An arginine on a loop between two helices marks one end of this site on the plasmid mobilization protein of Salinibacter ruber. From there the helices present a long, mostly hydrophobic strip, with acidic side chains along one edge.

The target sequence is: MAKKDQQLTVRVSEEEKREIERRAGAAGRSVSRYLAEAGLSDDGQMEEEKRAELMEELGDILEELQAIGTNVNQIAYRLNARKPVPPEAVERAAEAVEQASDVVIEAIEEVA

The starting design, a 74-residue minibinder, is: MSLISEEVKEELEEILEQFKEKVDIMKEMMRRVKNEKIKKMLGKIIDKFENYYEKLKKGVEEDEEEEEEEEEEE

Backbone model:
């Protein structure tokens, strides 16, 4: 193993320091060893890339929910006003709900 | 008075069941999510689905109540 004669310096908040110290202690490691292993872990890099992709997907889902909300509000308005509800509006709402929920469920499975 | 065909009403009830089922599944799965920022965003999405469920359910229930009152207004 190569000589450990290099140093990294990291600035953290008090809360971050306390949590890092807690995690290192729970793992039975010094803080420096814990950070070095976390930074070198393939899981750490994959987790960051996965988070970025997920946040973008969730943002897209939030925008899609506006369209679903418009459809649902129109259906509810027609019911309350005793107006005919077009069958295609109901079908579009059903399709949009299924699509959006499937994407959300899949996203949750990836991070669970 | 029936401004909704039986087929449309049946489809609406099916959508309500799907809303509830999907929300329950999402809530159960979200309990395993550890990242707090992601969990908060997922919670907002789930809340929107629940809100749409309640709005649609209310609309269906009020339509059924109106049908019963119409029969009594004679």
């Amino acid at each position: 193993m190569a000589k450990k004669d290099q140093q990294l310096t990291v600035r953290v908040s008090e809360e971050e320091k306390r949590e890092i110290e807690r995690r290192a202690g729970a793992a039975g490691r010094s803080v420096s060893r814990y950070l070095a292993e976390a930074g070198l872990s393939d899981d750490g890099q994959m987790e960051e890339e996965k988070r970025a992709e997920l946040m973008e997907e969730l943002g897209d889902i939030l925008e899609e929910l506006q369209a679903i909300g418009t459809n649902v509000n129109q259906i509810a308005y027609r019911l309350n006003a005793r107006k005919p509800v077009p069958p295609e509006a109901v079908e579009r709402a059903a399709e949009a709900v299924e699509q959006a929920s499937d994407v959300v469920i899949e996203a949750i499975e990836e991070v669970a | 008075m029936s401004l909704i065909s039986e087929e449309v009403k049946e489809e609406l009830e099916e959508i309500l069941e799907q809303f509830k089922e999907k929300v329950d599944i999402m809530k159960e799965m979200m309990r395993r999510v550890k990242n707090e920022k992601i969990k908060k965003m997922l919670g907002k999405i789930i809340d929107k689905f629940e809100n749409y469920y309640e709005k649609l359910k209310k609309g269906v229930e009020e339509d059924e109540e109106e049908e019963e009152e119409e029969e009594e207004e004679e």

Every structure and every verdict on binding here comes from computation, not from experiment.

The binder lays two helices along the strip, and both its N-terminal loop and its acidic tail meet that arginine, the target's Arg82. Each step mutates the parent, meaning the best design so far, and only an improvement is carried forward.

Step 1 changes the binder's Glu11 and Lys22 both to Thr, and the modelled interaction gets weaker. In the parent these first-helix residues rest on the target's Val90 and Ser101 respectively, and Lys22 forms a salt bridge with Asp102. Threonine is short and uncharged, so losing that bridge is a plausible cost, but the variant cannot be placed reliably and neither mutation is tested alone.

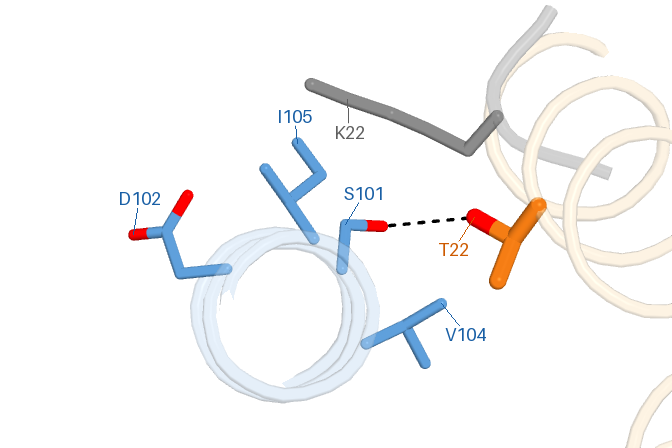
Lys22 to Thr, with the old side chain gray, the new one orange, and the target's Ser101, Asp102, Val104 and Ile105 blue. Only one of the repeated predictions is pictured each time, with dashes for its possible hydrogen bonds; some don't hold up in repeat predictions, and the text doesn't count them.

Step 2, Met30 to Ile, leaves predicted affinity about where it was. The methionine, in the first helix, only grazes the target's Ile108, so there may be little to lose. The model gives no dependable position for the isoleucine, and the parent stays.

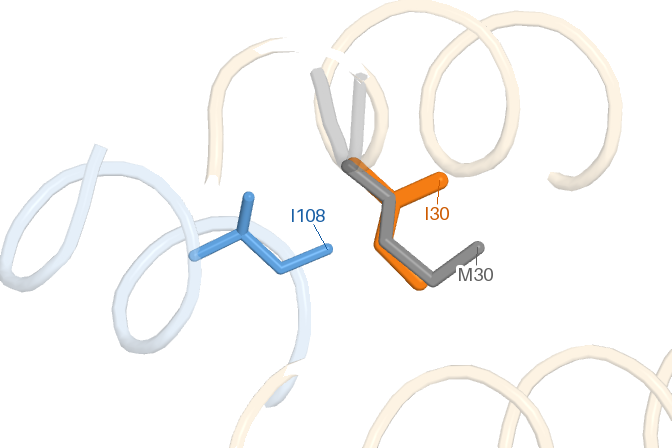
Met30 to Ile beside the target's Ile108.

In step 3, Arg32 to Gln makes no real difference to the modelled interaction. Either side chain, at the end of the first helix, just brushes the target's Ala112, suggesting that the charge does little here. The binder's Met26 also slips off the target's Ile105, without evident cost. Arg32 is retained.

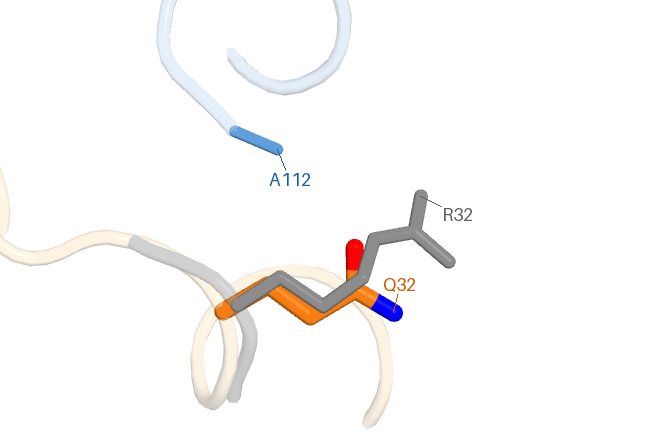
Arg32 to Gln near the target's Ala112.

Step 4 turns Leu3 to Val, and predicted affinity holds steady. From the N-terminal loop, the shorter valine lies against the target's Arg82 and Lys83 just as leucine does. The binder's Met26 again loses Ile105, and the mutation is not kept.

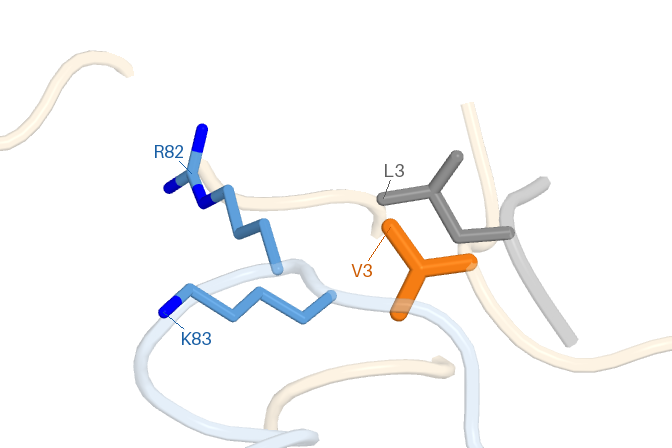
Leu3 to Val against the target's Arg82 and Lys83.

Step 5 combines Met29 to Phe with Asn35 to Glu, a pair expected to reduce affinity. Met29, in the first helix, fits against the target's Ile105, Ile108 and Glu109, while Asn35, in the loop between the binder's helices, hardly reaches Arg51. A rigid ring may fit poorly where a flexible chain sat, but the variant has no trustworthy pose and either mutation could be responsible. Both are dropped.

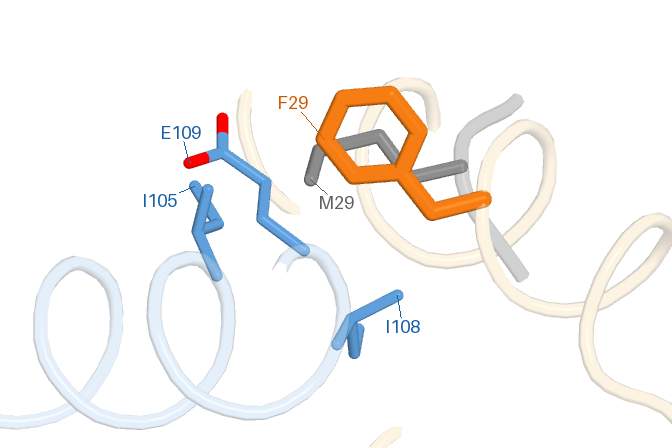
Met29 to Phe among the target's Ile105, Ile108 and Glu109.

With Leu3 to Glu in step 6, the modelled interaction is essentially unchanged. A carboxylate might pair with the target's Arg82 or Lys83, yet the glutamate simply rests against them and forms no salt bridge. The position seems tolerant of both size and charge, and the parent stands.

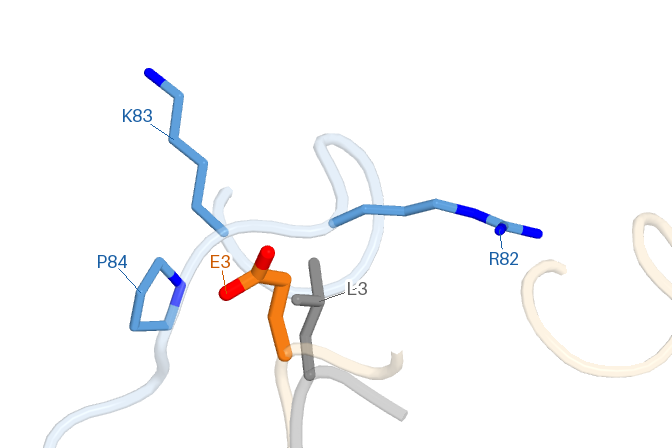
Leu3 to Glu beside the target's Arg82, Lys83 and Pro84.

Step 7 takes both Leu12 and Val60 to Ala, and predicted affinity decreases. Leu12, in the first helix, spans the target's Leu79 and Val90, whereas Val60, in the second, only skims Leu79. Trimming them probably removes hydrophobic surface that the interface or the binder's own fold needs. With no reliable pose and no single mutants, the cost cannot be divided between them, and both original residues stay.

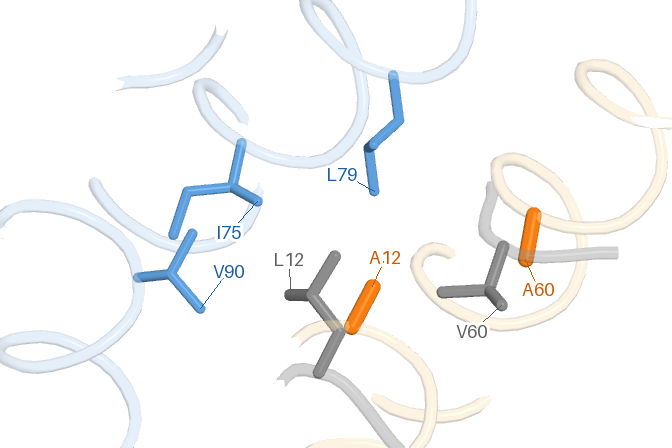
Leu12 to Ala and Val60 to Ala, with the target's Ile75, Leu79 and Val90.

Step 8, Ile45 to Thr, is expected to leave affinity much the same. The contacts do not explain this: Ile45 sits in the second helix among the target's Leu58, Ile61, Leu62, Leu65 and Val104, an unlikely home for a hydroxyl. Threonine does preserve the branched beta carbon, but its placement is uncertain, so the evidence for tolerance is thin. The parent keeps isoleucine.

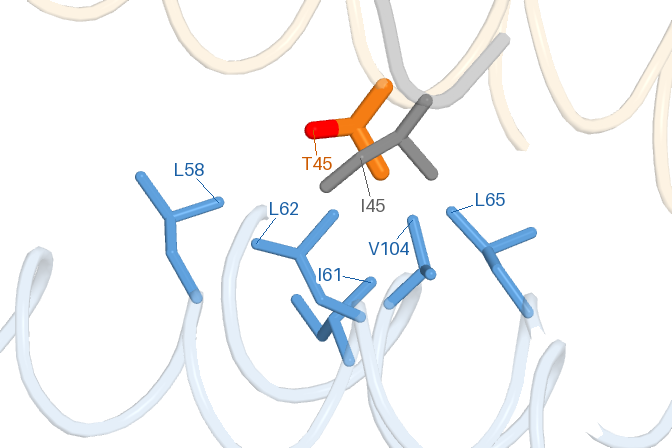
Ile45 to Thr among the target's Leu58, Ile61, Leu62, Leu65 and Val104.

In step 9, Gly59 to Trp makes the modelled interaction weaker. The second helix passes the target's Leu79 and Asn80 here, with glycine making only the lightest contact. An indole may need more room than that gap offers, although the model settles on no clear pose to confirm it. Glycine stays.

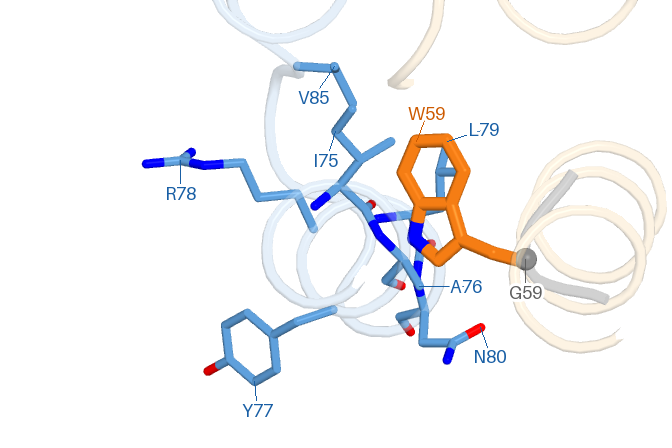
Gly59 to Trp, laid onto the parent's pose, near the target's Ala76, Leu79 and Asn80.

Step 10 pairs Leu3 to Ile with Glu66 to Gln, and predicted affinity increases. Ile3 keeps the target's Arg82 and Lys83 and adds Leu79. In the second helix, Gln66 gives up a salt bridge to Arg82 but still lies against it, and the binder's Asp63 now makes a bridge to that arginine. The gain could come from the added packing, the rearranged charge pairing or both. The two mutations enter the parent together.

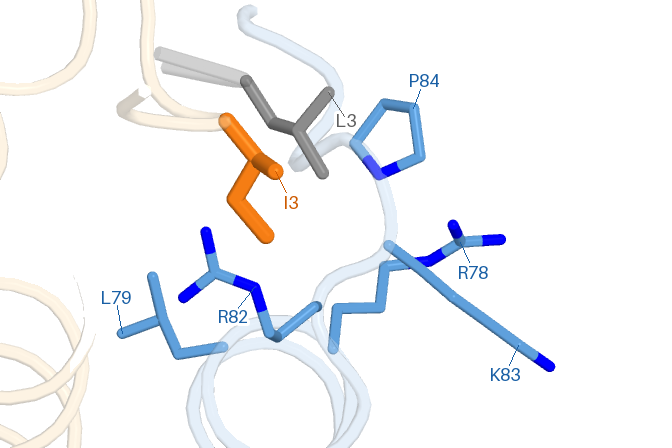
Leu3 to Ile with the target's Leu79, Arg82, Lys83 and Pro84.

Step 11 changes Met29 to Lys, and the modelled interaction gets stronger. Lysine lets go of the target's Ile108, still lies along Ile105 and Glu109, and adds a salt bridge to Glu109. It seems well suited to this border of the strip, with methylenes for the hydrophobic side and an amine for the acidic one, a combination the phenylalanine of step 5 lacks. Lys29 is carried forward.

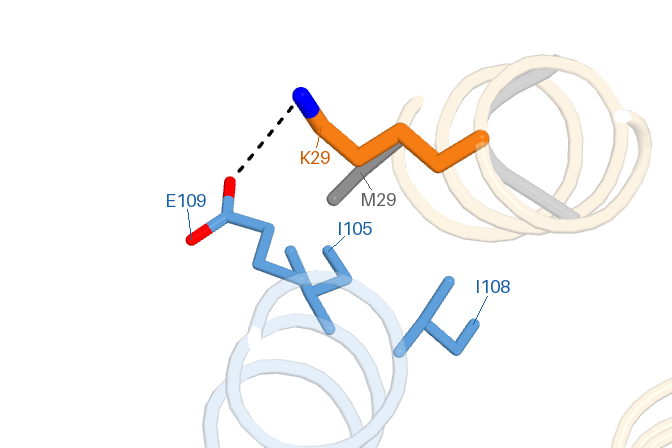
Met29 to Lys beside the target's Ile105, Ile108 and Glu109.

Ile38 to Val, in step 12, is expected to reduce affinity. Near the start of the second helix, isoleucine touches Arg51, Leu54 and Met55 on one target helix and, in this parent, Val111 on the other. Valine, one carbon smaller, loses only Val111, which suggests that reaching both helices matters. Ile38 remains.

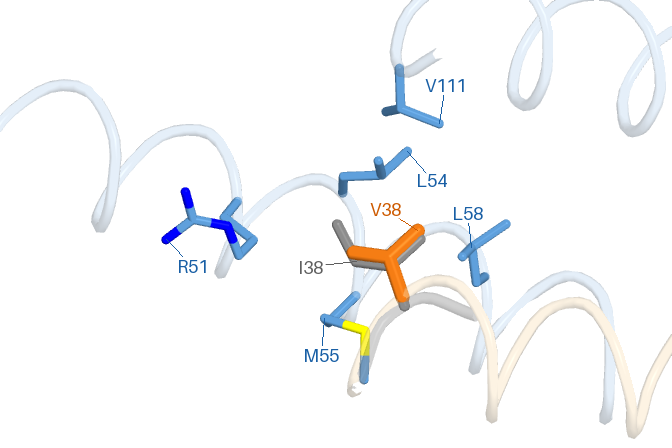
Ile38 to Val among the target's Arg51, Leu54, Met55 and Val111.

Step 13, Phe49 to His, is expected to enhance affinity. In the middle of the second helix, phenylalanine contacts the target's Leu65, Ala100 and Ser101; histidine keeps Leu65 and trades the others for Ile68 and Val104. Elsewhere, the binder's Leu12, Phe19 and Met30 pick up Ile75, Ile68 and Ile108 respectively, while its Leu42 and Ile45 leave Leu58 and its Lys48 leaves Leu62. No hydrogen bond from histidine to the target appears, so the smaller ring may work by letting the first helix settle closer. His49 joins the parent.

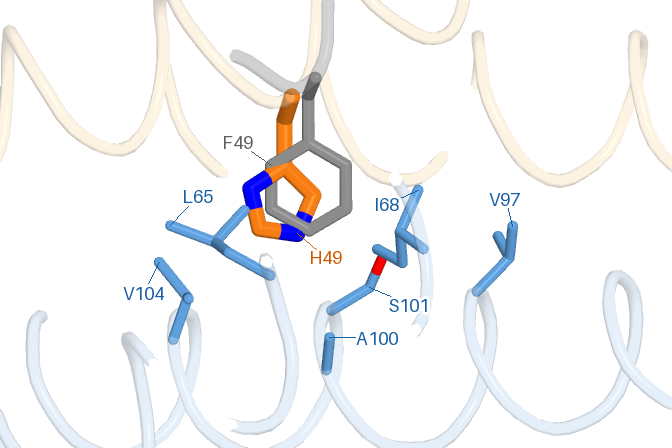
Phe49 to His with the target's Leu65, Ile68, Ala100, Ser101 and Val104.

In step 14, Glu10 goes to Lys and predicted affinity decreases sharply. Neither side chain makes a lasting contact with the target from this first-helix position, yet the contacts gained and lost elsewhere in step 13 all revert. The charge reversal may disturb the binder's own electrostatics and hence its seating, but nothing local accounts for so large a loss. Glu10 is kept.

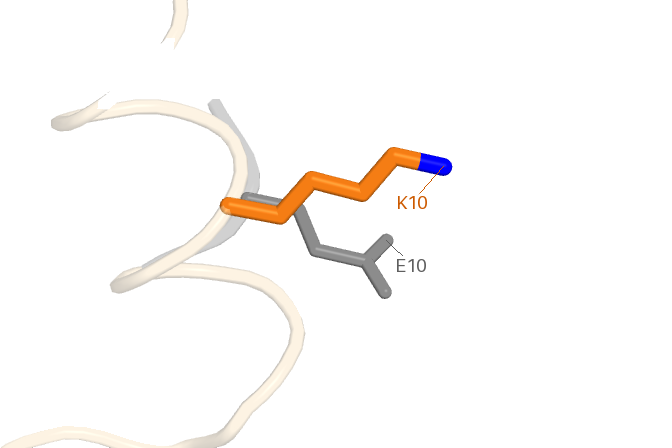
Glu10 to Lys, with no target residue near enough to draw.

Step 15 takes Ile45 to Met, and the modelled interaction gets far weaker. Methionine retains the target's Ile61, Leu65 and Val104 and even adds Leu58 and Leu62, but the binder's Phe19 comes off Ile68. The longer chain may prop the binder out of its preferred seat. That would fit the neutral result with compact threonine, though on an earlier parent. Touching more residues need not mean fitting better, and isoleucine stays.

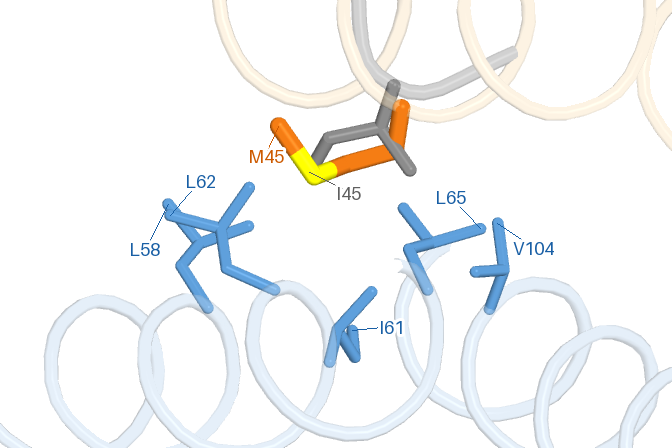
Ile45 to Met among the target's Leu58, Ile61, Leu62, Leu65 and Val104.

Step 16 brings Ile15 to Leu together with Glu67 to Asp, and predicted affinity increases. In the first helix, Leu15 keeps the target's Ala94 and exchanges Val90 for Ala93 and Val97. In the tail, Asp67 forms a salt bridge with Arg82, which the glutamate scarcely touched. The binder's Asp63 also gains a backbone hydrogen bond with Arg82, while its His49 loses Ile68. Either the shifted packing or the fuller network around the arginine could explain the gain, and both mutations are kept.

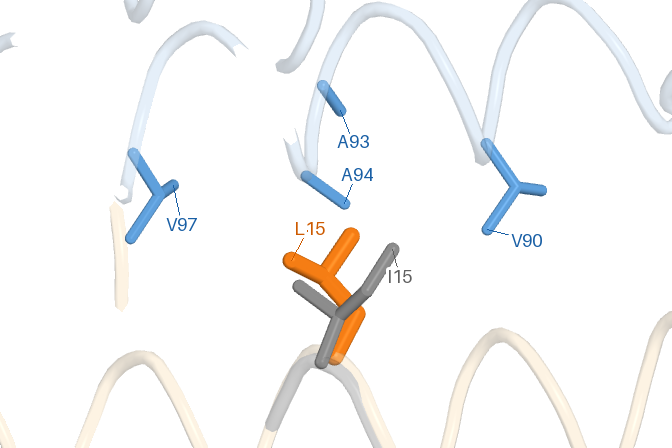
Ile15 to Leu against the target's Val90, Ala93, Ala94 and Val97.

That design is the best of the run, with a modelled interaction far stronger than at the start and a confidently predicted interface. Its new residues are Ile3, Leu15, Lys29, His49, Gln66 and Asp67.

Its sequence is: MSIISEEVKEELEELLEQFKEKVDIMKEKMRRVKNEKIKKMLGKIIDKHENYYEKLKKGVEEDEEQDEEEEEEE

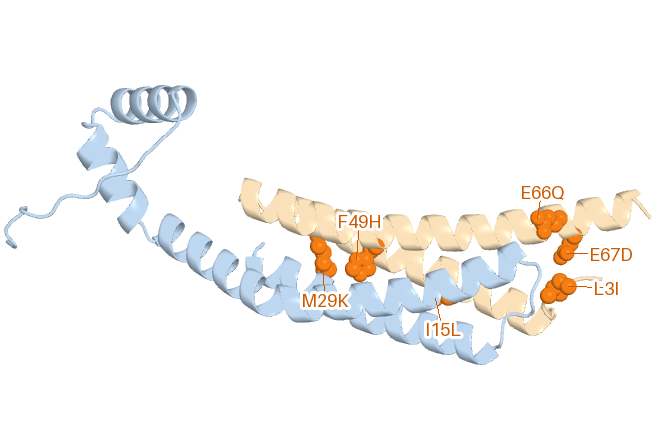
The whole final complex, with the target pale blue, the binder pale orange and side chains that differ from the start as orange spheres.

The predictions favor a binder that covers the strip with closely sized, mostly hydrophobic side chains. On the first helix, Leu12, Leu15, Phe19 and Met26 follow the target from Val90 to Ile108. On the second, Leu42, Tyr52 and Leu56 add packing, position 38 prefers isoleucine's reach to Val111, position 45 a compact branched side chain, and position 49 histidine over phenylalanine.

Around that core they favor complementary charge: the binder's Lys22 against the target's Glu98 and Asp102, its Lys29 against Glu109, and its Asp63, Asp67 and Glu70 around Arg82, with Gln66 adding a hydrogen bond. Binder positions 3 and 32 look forgiving. The predictions argue against bulk at Gly59, methionine at 45, valine at 38 and lysine at 10, even though that last position lies off the interface. Less certainly, since these mutations came in pairs, they also disfavor shortening Leu12 or Lys22 and placing an aromatic ring at 29.